User: The target is the outer membrane lipoprotein carrier protein LolA from Granulicella.

Target sequence: MKKLFTTALALALTSTALHAQAPSPQLTDVLHQLDTASSKFHNVQSDVSYDNYTRVVRDHSIETGTIYVERSGKGQQMGAVFFNSTPDGKPTKSPAKILVYDGSTLQMYSPGTNQDDVFKAGANQAKYESFLTLGSGGSGSDLAKAWTITYDRNEPLSDGTKQVNTAKLILVSKDPGVRDMLTRVTIWVDPQRGISLKQLFEQPNGDSRTTTYSNIRLNEHIDTKPYEISKKAQHIPH

Starting minibinder sequence: MSKEVEEEFKELLKAADEAYKGIYEKPFAVFFAENPEDKFKKIFKHLKKAGITSEEVLEVMKKNGIPEEVYYLIKEAEKK

Predicted starting complex, target first:
Amino acid sequence: MKKLFTTALALALTSTALHAQAPSPQLTDVLHQLDTASSKFHNVQSDVSYDNYTRVVRDHSIETGTIYVERSGKGQQMGAVFFNSTPDGKPTKSPAKILVYDGSTLQMYSPGTNQDDVFKAGANQAKYESFLTLGSGGSGSDLAKAWTITYDRNEPLSDGTKQVNTAKLILVSKDPGVRDMLTRVTIWVDPQRGISLKQLFEQPNGDSRTTTYSNIRLNEHIDTKPYEISKKAQHIPH
Amino acid sequence: MSKEVEEEFKELLKAADEAYKGIYEKPFAVFFAENPEDKFKKIFKHLKKAGITSEEVLEVMKKNGIPEEVYYLIKEAEKK
Repeated sequence: MKKLFTTALALALTSTALHAQAPSPQLTDVLHQLDTASSKFHNVQSDVSYDNYTRVVRDHSIETGTIYVERSGKGQQMGAVFFNSTPDGKPTKSPAKILVYDGSTLQMYSPGTNQDDVFKAGANQAKYESFLTLGSGGSGSDLAKAWTITYDRNEPLSDGTKQVNTAKLILVSKDPGVRDMLTRVTIWVDPQRGISLKQLFEQPNGDSRTTTYSNIRLNEHIDTKPYEISKKAQHIPH
Repeated sequence: MSKEVEEEFKELLKAADEAYKGIYEKPFAVFFAENPEDKFKKIFKHLKKAGITSEEVLEVMKKNGIPEEVYYLIKEAEKK
């Protein structure tokens, strides 16, 4: 029989590591509020702004447009349309790109080249859905299934019409394939509406995207015409 | 071009190539990463300021198998 077995220390360290994963009371409260908000969610639409930072040249590009997310029988669907700015800072009249995810297929349409890049989600469907839970009606339990979450602090932010006391959450994907490309996500969520006002995506190379949402409308009719892809588009399967 | 400028140029082109392949190989990156074409425009603007010609950029892009649609972005960058 083994006489001096110090494996009790290893077991104690294993138990301690498991307990270090317990969420804070503030995080638990935010996730419960997101559960409640998600139960009322059908869709959201808003204005959206991307601030894309490229570290190697220390330069930014801004994209602005509109976005929607809608719950359907096949899961969540989204559409986004973006416009470039002219040198005067005004958006172009023609869209620069359109993104559509129908629950199984992602389309990236570039009107300027009339090219529609088509990607079937396939084995990657869970990855797409993990991003659709980031404060677009996703429940707290769904968020915790895909992401390791830390509560940071409350932070007041404007939604374009009023100040909102957001909960700032720090997220790391539970999917290794996502972690290889995305170091961390920070979201500023309105726990009562169950939507994000701001998101920060940080990549390993120091590139980042800051996303800002404004003029947010929940559970209203969505006019999908702005998100339509030309019937004459050159569809490029991937 | 000098050896120092040539090495910076290669680093910028490697970053552009990695960004381009990222979305087309792992399209879920569209949720958090900029379109490669827009990232190319930022990189080409920087290269142009460093005195690297559009012809030099195009030649290296062809050697690295960068898709034909990117050639249009080079021409648009020359107009600015």

All structures and binding outcomes here are predictions, with no experimental measurements behind them.

Is the binder mutation Val30Met an upgrade?

Model: No, it is predicted to be more of a sidegrade. In the binder's second helix, Val30 rests against the target's Leu99, Leu106 and Met108. The longer methionine also reaches target Phe119, but the backbone hydrogen bond to target Arg209 disappears, so gain and loss may cancel. The starting design remains the template.

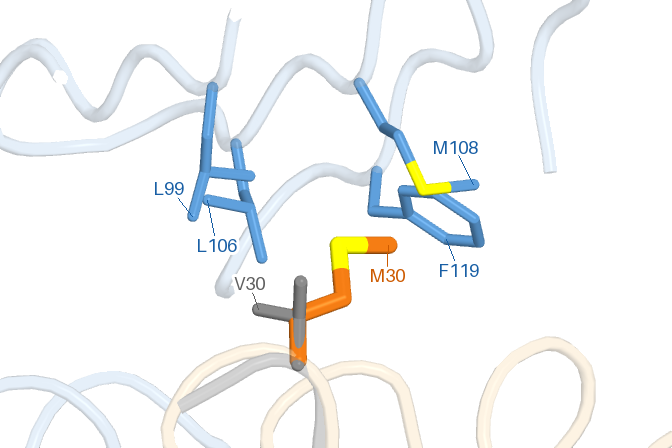
Val30Met, with the old side chain in gray, the new one in orange, and target Leu99, Leu106, Met108 and Phe119 in blue. Throughout, dashed lines are the polar contacts of just the one model drawn; the text follows the consensus of the predictions, so the two can differ.

User: With Asn35Asp + Asp38Lys, would the binder hold the target more firmly?

Model: No, about as firmly as before in the model. In a binder loop, Asp35 forms a salt bridge with target Lys97 but sits near the negative target Glu63. In the third helix, Lys38 removes a similar repulsion with Glu63 and hydrogen-bonds to target Asn84. The charge conflict seems merely to move, and the template stays.

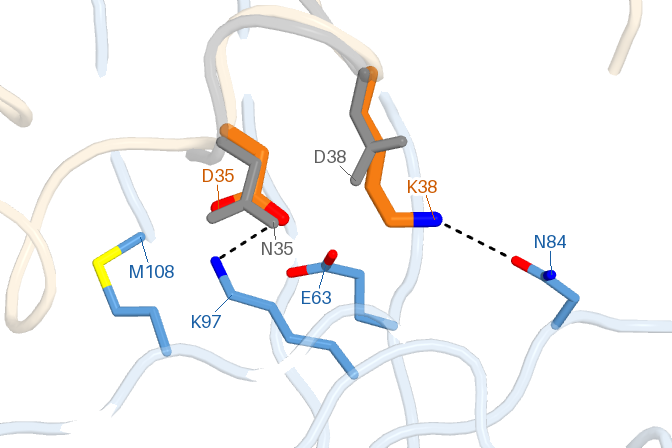
Asn35Asp + Asp38Lys beside target Glu63, Asn84 and Lys97.

User: Would Leu12Phe + Phe28Glu strengthen the binder's grip?

Model: No, predicted binding stays roughly where it was. In the first helix, Phe12 touches target Val57 as well as Val56. In the second, Glu28 gives up the ring's contact with target Val178 but forms a salt bridge with target Lys127, which may compensate. Neither mutation is kept.

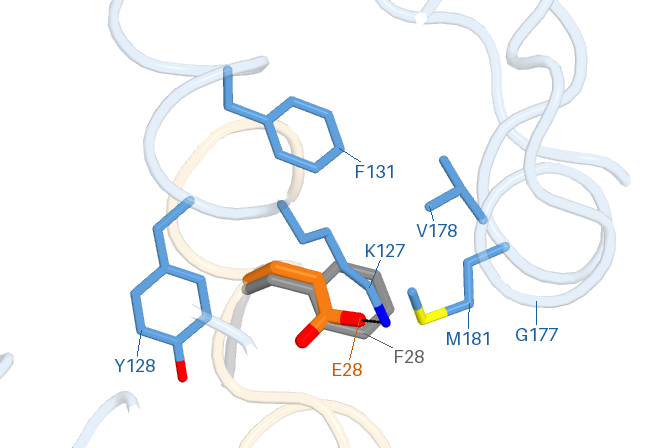
Phe28Glu among target Lys127, Tyr128, Phe131, Val178 and Met181.

User: Is binding lost with Leu12Phe + Phe32Tyr?

Model: No, it is predicted to be preserved. Binder Phe12 again reaches target Val57. Tyr32, in the second helix, meets the same target residues as phenylalanine: Phe131, Met181, Leu182, Phe201 and Gln203. This largely hydrophobic pocket appears to accept either ring. The template is unchanged.

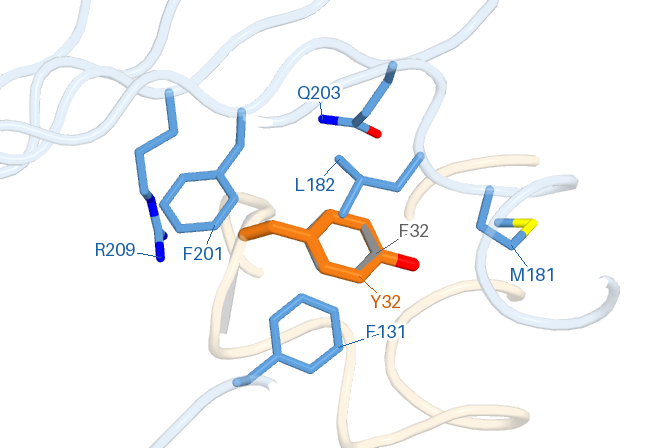
Phe32Tyr among target Phe131, Met181, Leu182, Phe201 and Gln203.

User: Does Pro27Leu reduce the binder's affinity?

Model: No, it raises predicted affinity greatly. At the start of the second helix, Pro27 touches only target Phe119, while leucine also reaches Leu106 and Tyr128. Some contacts elsewhere fade, but the binder's first helix engages anew: Glu7 forms a salt bridge with target Arg55, Glu8 meets target Val57, and Glu11 hydrogen-bonds to target Asn205. The gain may reflect this wider adjustment as much as the leucine's own contacts. This mutant becomes the template.

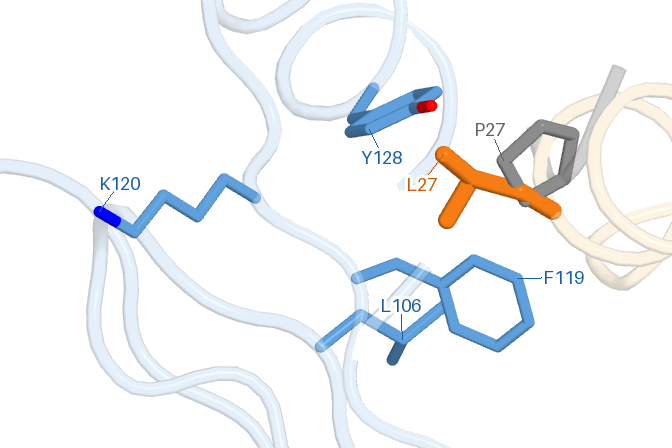
Pro27Leu beside target Leu106, Phe119 and Tyr128.

User: Is Phe31Met + Lys42Met neutral as far as binding goes?

Model: No, it is predicted to be highly detrimental. Binder Phe31 lies against target Tyr128, Phe131 and Leu132, and methionine trades Phe131 for Leu106. In the third helix, Met42 cannot make lysine's hydrogen bonds to target Thr54, Ser61 and the Asn52 backbone. Either loss could matter, and the template stays.

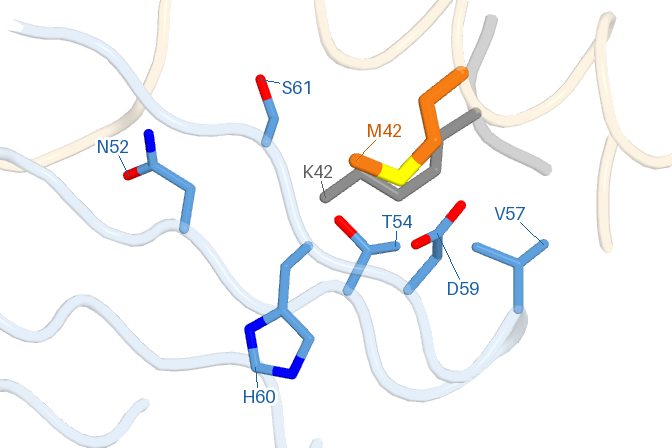
Lys42Met near target Asn52, Thr54, Asp59 and Ser61.

User: Is Val30Leu + Phe32Lys an upgrade?

Model: No, it is a steep predicted downgrade. The mutant cannot be placed reliably on the target, so its contacts are unknown. Putting a charge into the hydrophobic pocket that holds binder Phe32 is a plausible cause, though Leu30 may contribute. Neither is carried forward.

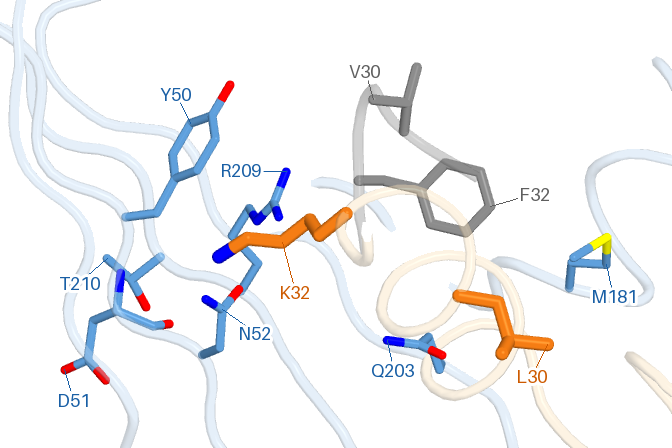
Val30Leu + Phe32Lys laid onto the template's pose, near target Tyr50, Met181, Gln203 and Arg209.

User: Would a binder carrying Tyr24Ala + Lys42His hold on more firmly?

Model: No, far less firmly, according to the prediction. Binder Tyr24, in a loop, only grazes target Asn124, and alanine makes no lasting contact. His42 hydrogen-bonds to target Asp59 but loses lysine's bonds to Asn52, Thr54 and Ser61. Lysine's reach and charged tip may be what this site needs, although the paired mutation prevents a firm conclusion. The template stands.

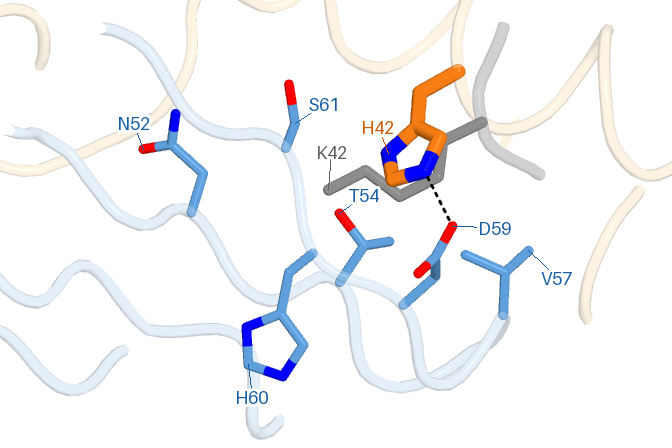
Lys42His near target Asn52, Thr54, Asp59, His60 and Ser61.

User: Would Ala33Glu strengthen the grip?

Model: No, it sharply weakens the modelled grip. This binder loop position keeps its backbone hydrogen bond to target Arg209. Elsewhere, binder Phe32 gains a backbone bond to target Gln203, while binder Glu11 loses its bond to target Asn205. These small shifts do not explain so large a drop. The template keeps alanine.

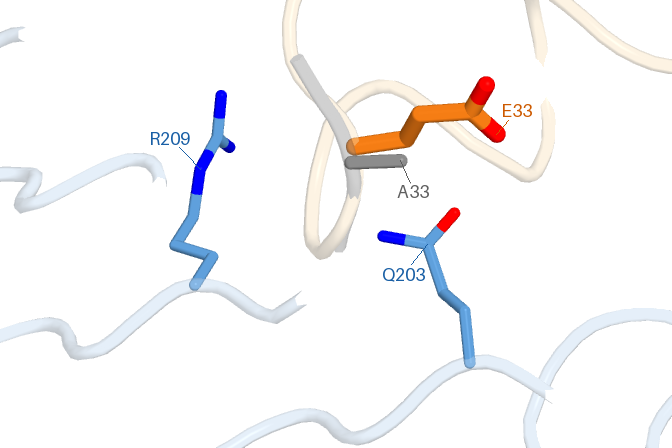
Ala33Glu beside target Gln203 and Arg209.

User: Is binding lost with Glu11Lys + Val30Phe?

Model: Yes, predicted binding declines steeply. Lys11 loses glutamate's contacts with target Val56 and Asn205, and nearby binder Glu7 and Glu8 let go of target Arg55 and Val57. Phe30 keeps valine's contacts and adds target Leu106. This suggests a loosened first helix, though the bulkier ring may also carry a cost. Both mutations are dropped.

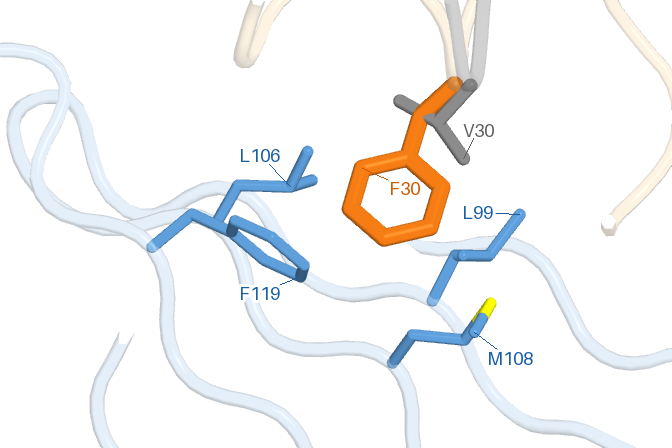
Val30Phe among target Leu99, Leu106, Met108 and Phe119.

User: Does Phe32Met + Ala33Ser reduce affinity?

Model: Yes, it reduces computed affinity greatly. Met32 still touches target Phe201 and picks up Arg209, but loses Phe131, Met181, Leu182 and Gln203. Ser33 hydrogen-bonds to target Glu63, and backbone bonding to Arg209 moves from binder positions 30 and 33 to 31. A poorly filled pocket, a shifted loop or both may be responsible. The template stays.

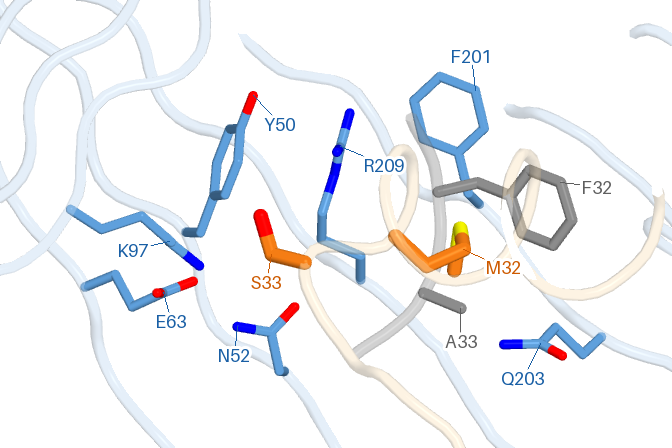
Phe32Met + Ala33Ser near target Tyr50, Glu63, Phe201 and Arg209.

User: Is Lys14Glu + Glu68Asp a neutral change?

Model: No, it is strongly detrimental in the prediction. Binder Lys14, in the first helix, only brushes target Asn205, and glutamate makes no stable contact. Position 68, in the fifth helix, has none before or after. The salt bridge from binder Glu7 to target Arg55 disappears, but the contacts offer no convincing explanation. Neither mutation is kept.

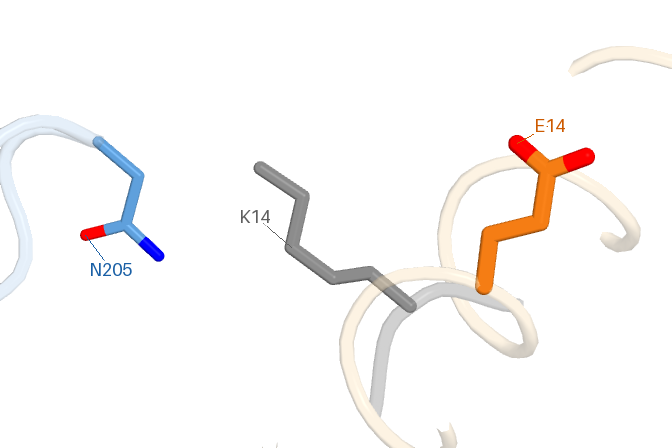
Lys14Glu near target Asn205.

User: Is Lys42Asp + Ile43Ser an upgrade?

Model: No, it is a large predicted downgrade, with no dependable bound arrangement. In the template, binder Lys42 makes its hydrogen bonds beside target Asp59, while Ile43 leans on target Thr54, Val56 and Val57. A short, negative aspartate probably suits that acidic neighborhood poorly, and serine removes hydrophobic bulk. Their effects cannot be separated, and the template stands.

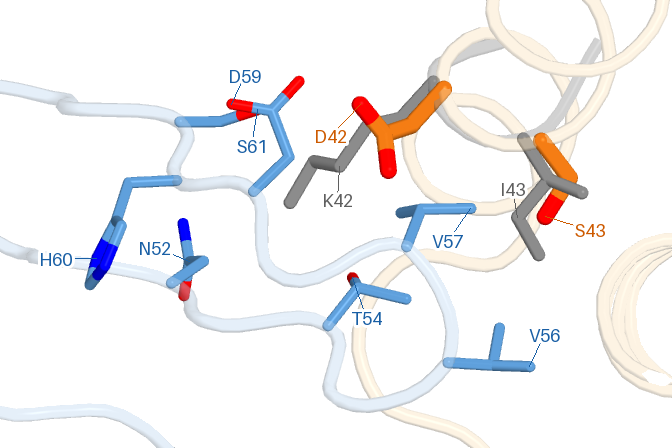
Lys42Asp + Ile43Ser laid onto the template's pose, near target Thr54, Val56, Val57 and Asp59.

User: With Glu8Met + Asn35Asp, would the binder hold on more firmly?

Model: Yes, more firmly in the model. Binder position 8 touches target Val57 before and after, and methionine plausibly suits that nonpolar partner better than glutamate. Position 35 makes no steady contact in either form, though a contribution cannot be excluded. The gain comes despite losing the salt bridge from binder Glu7 to target Arg55. Both mutations join Leu27 in the template.

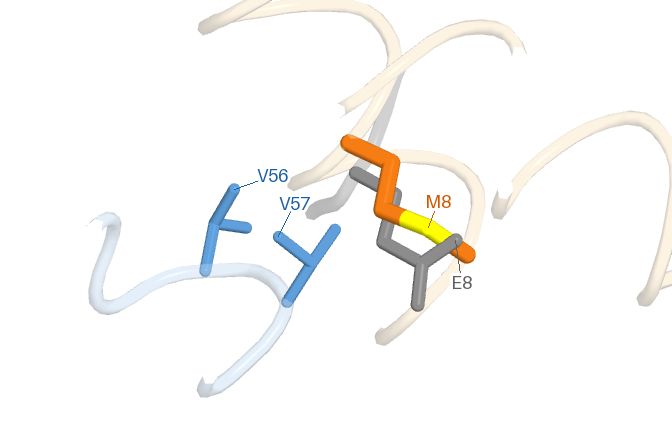
Glu8Met beside target Val56 and Val57.

User: Would Ala33Glu strengthen the grip of this template?

Model: No, predicted binding stays about level. The backbone bond to target Arg209 persists, and binder Phe32 again gains one to target Gln203. This time binder Glu11 keeps its bond to target Asn205, though that may not account for the milder result. The mutation's cost evidently depends on the surrounding sequence, and alanine stays.

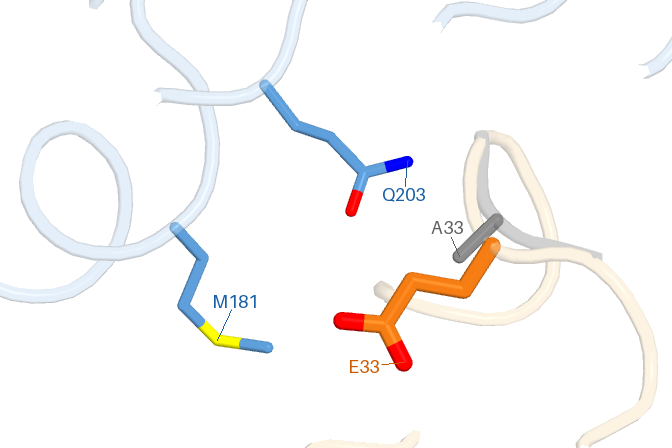
Ala33Glu near target Met181 and Gln203.

User: Is binding lost with Leu27Pro + Lys80Ser?

Model: No, the prediction shows a gain. The restored Pro27 keeps target Phe119 and gives up Tyr128, while position 80, at the binder's end, has no lasting contact either way. Elsewhere, binder Asp35 forms a salt bridge with target Lys97 and binder Lys39 meets target Thr54, which may help. Neither mutation can be credited alone, but leucine's extra reach appears dispensable here. This mutant becomes the template.

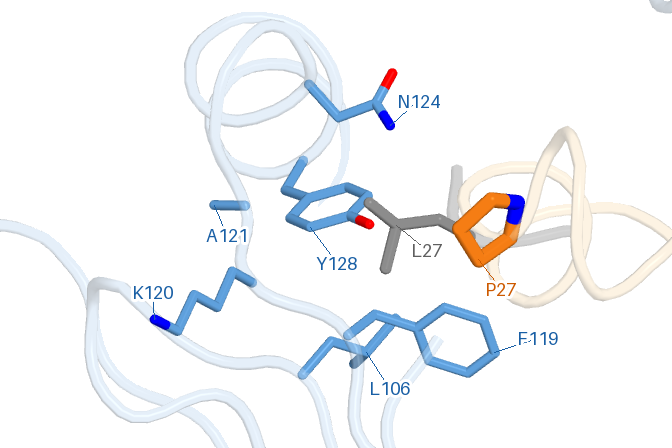
Leu27Pro beside target Leu106, Phe119 and Tyr128.

User: Does Phe28Tyr + Asp38Lys reduce affinity?

Model: No, it leaves predicted affinity about as it is. Tyr28 keeps phenylalanine's contacts and adds target Asn124. Lys38 turns repulsion from target Glu63 into a salt bridge and hydrogen-bonds to target Asn84, but binder positions 35 and 38 lose their bridges to target Lys97. The exchange looks even, and the template stays.

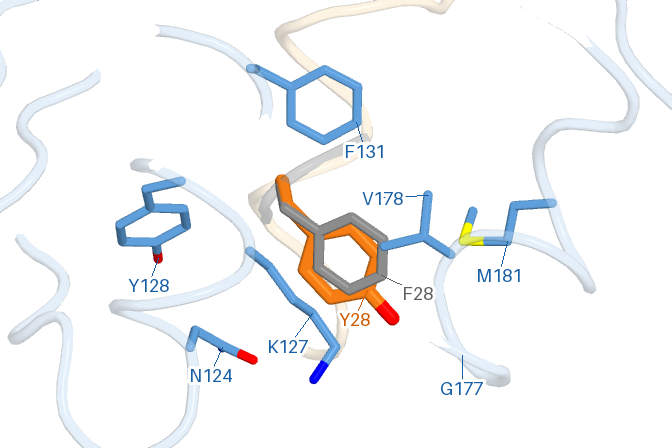
Phe28Tyr among target Asn124, Lys127, Tyr128, Val178 and Met181.

User: Is Ala29Phe neutral for binding?

Model: Yes, it is predicted to be neutral. Ala29, in the binder's second helix, only skims target Met181. Phenylalanine makes fuller contact there but finds no other partner, which may be why it adds little. It is not kept.

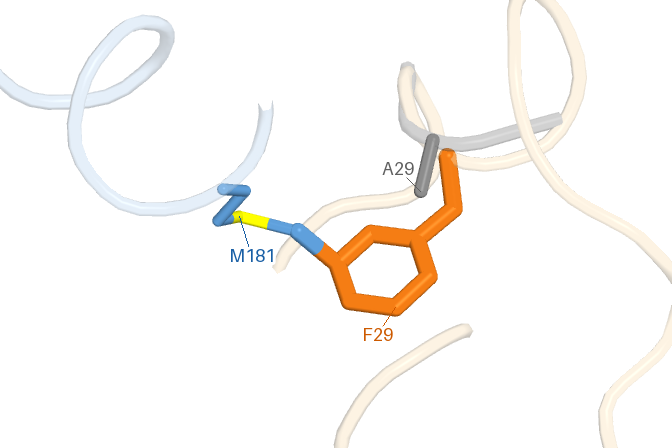
Ala29Phe beside target Met181.

User: Which design is best overall?

Model: It is the starting binder with Glu8Met + Asn35Asp + Lys80Ser, with position 27 back to proline. It is predicted to bind far better than the start.

Final sequence: MSKEVEEMFKELLKAADEAYKGIYEKPFAVFFAEDPEDKFKKIFKHLKKAGITSEEVLEVMKKNGIPEEVYYLIKEAEKS

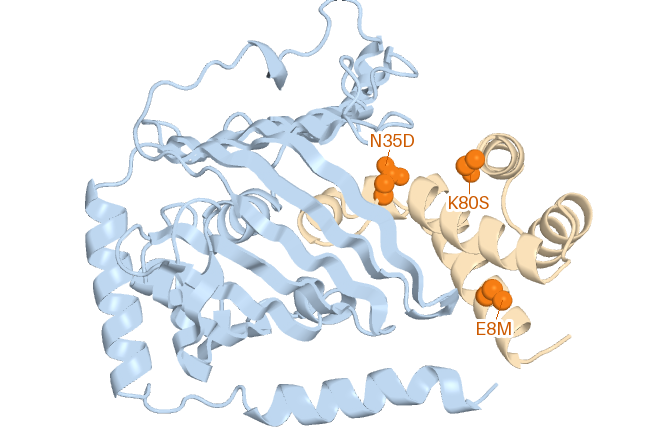
The final complex, with the target in pale blue, the binder in pale orange, and the side chains of Met8, Asp35 and Ser80 as orange spheres.

User: What does this target want from a binder?

Model: The predictions favor a hydrophobic center on the binder's second helix. That means an aromatic ring at 32, either phenylalanine or tyrosine, for the pocket around target Phe131, Leu182 and Phe201, with binder Phe31 against target Tyr128 and Phe131. Valine suffices at 30, and the backbone at 30 and 33 bonds to target Arg209. Binder positions 28 and 29 are more tolerant, while leucine and proline at 27 each appear in an improved mutant.

On the third helix, they favor Lys42 for hydrogen bonds to target Asn52, Thr54 and Ser61, with a hydrophobic Ile43 beside it. Around the edges, the best design sets Met8 against target Val56 and Val57, Glu11 against target Asn205, and Asp35 against target Lys97.

They disfavor mutants that replace Lys42, remove the ring at 31 or 32, or reverse the charge at 11 or 14, although all that evidence comes from paired mutations. Glutamate at 33 is neutral at best, and extra bulk at 29 or 30 brings no predicted gain.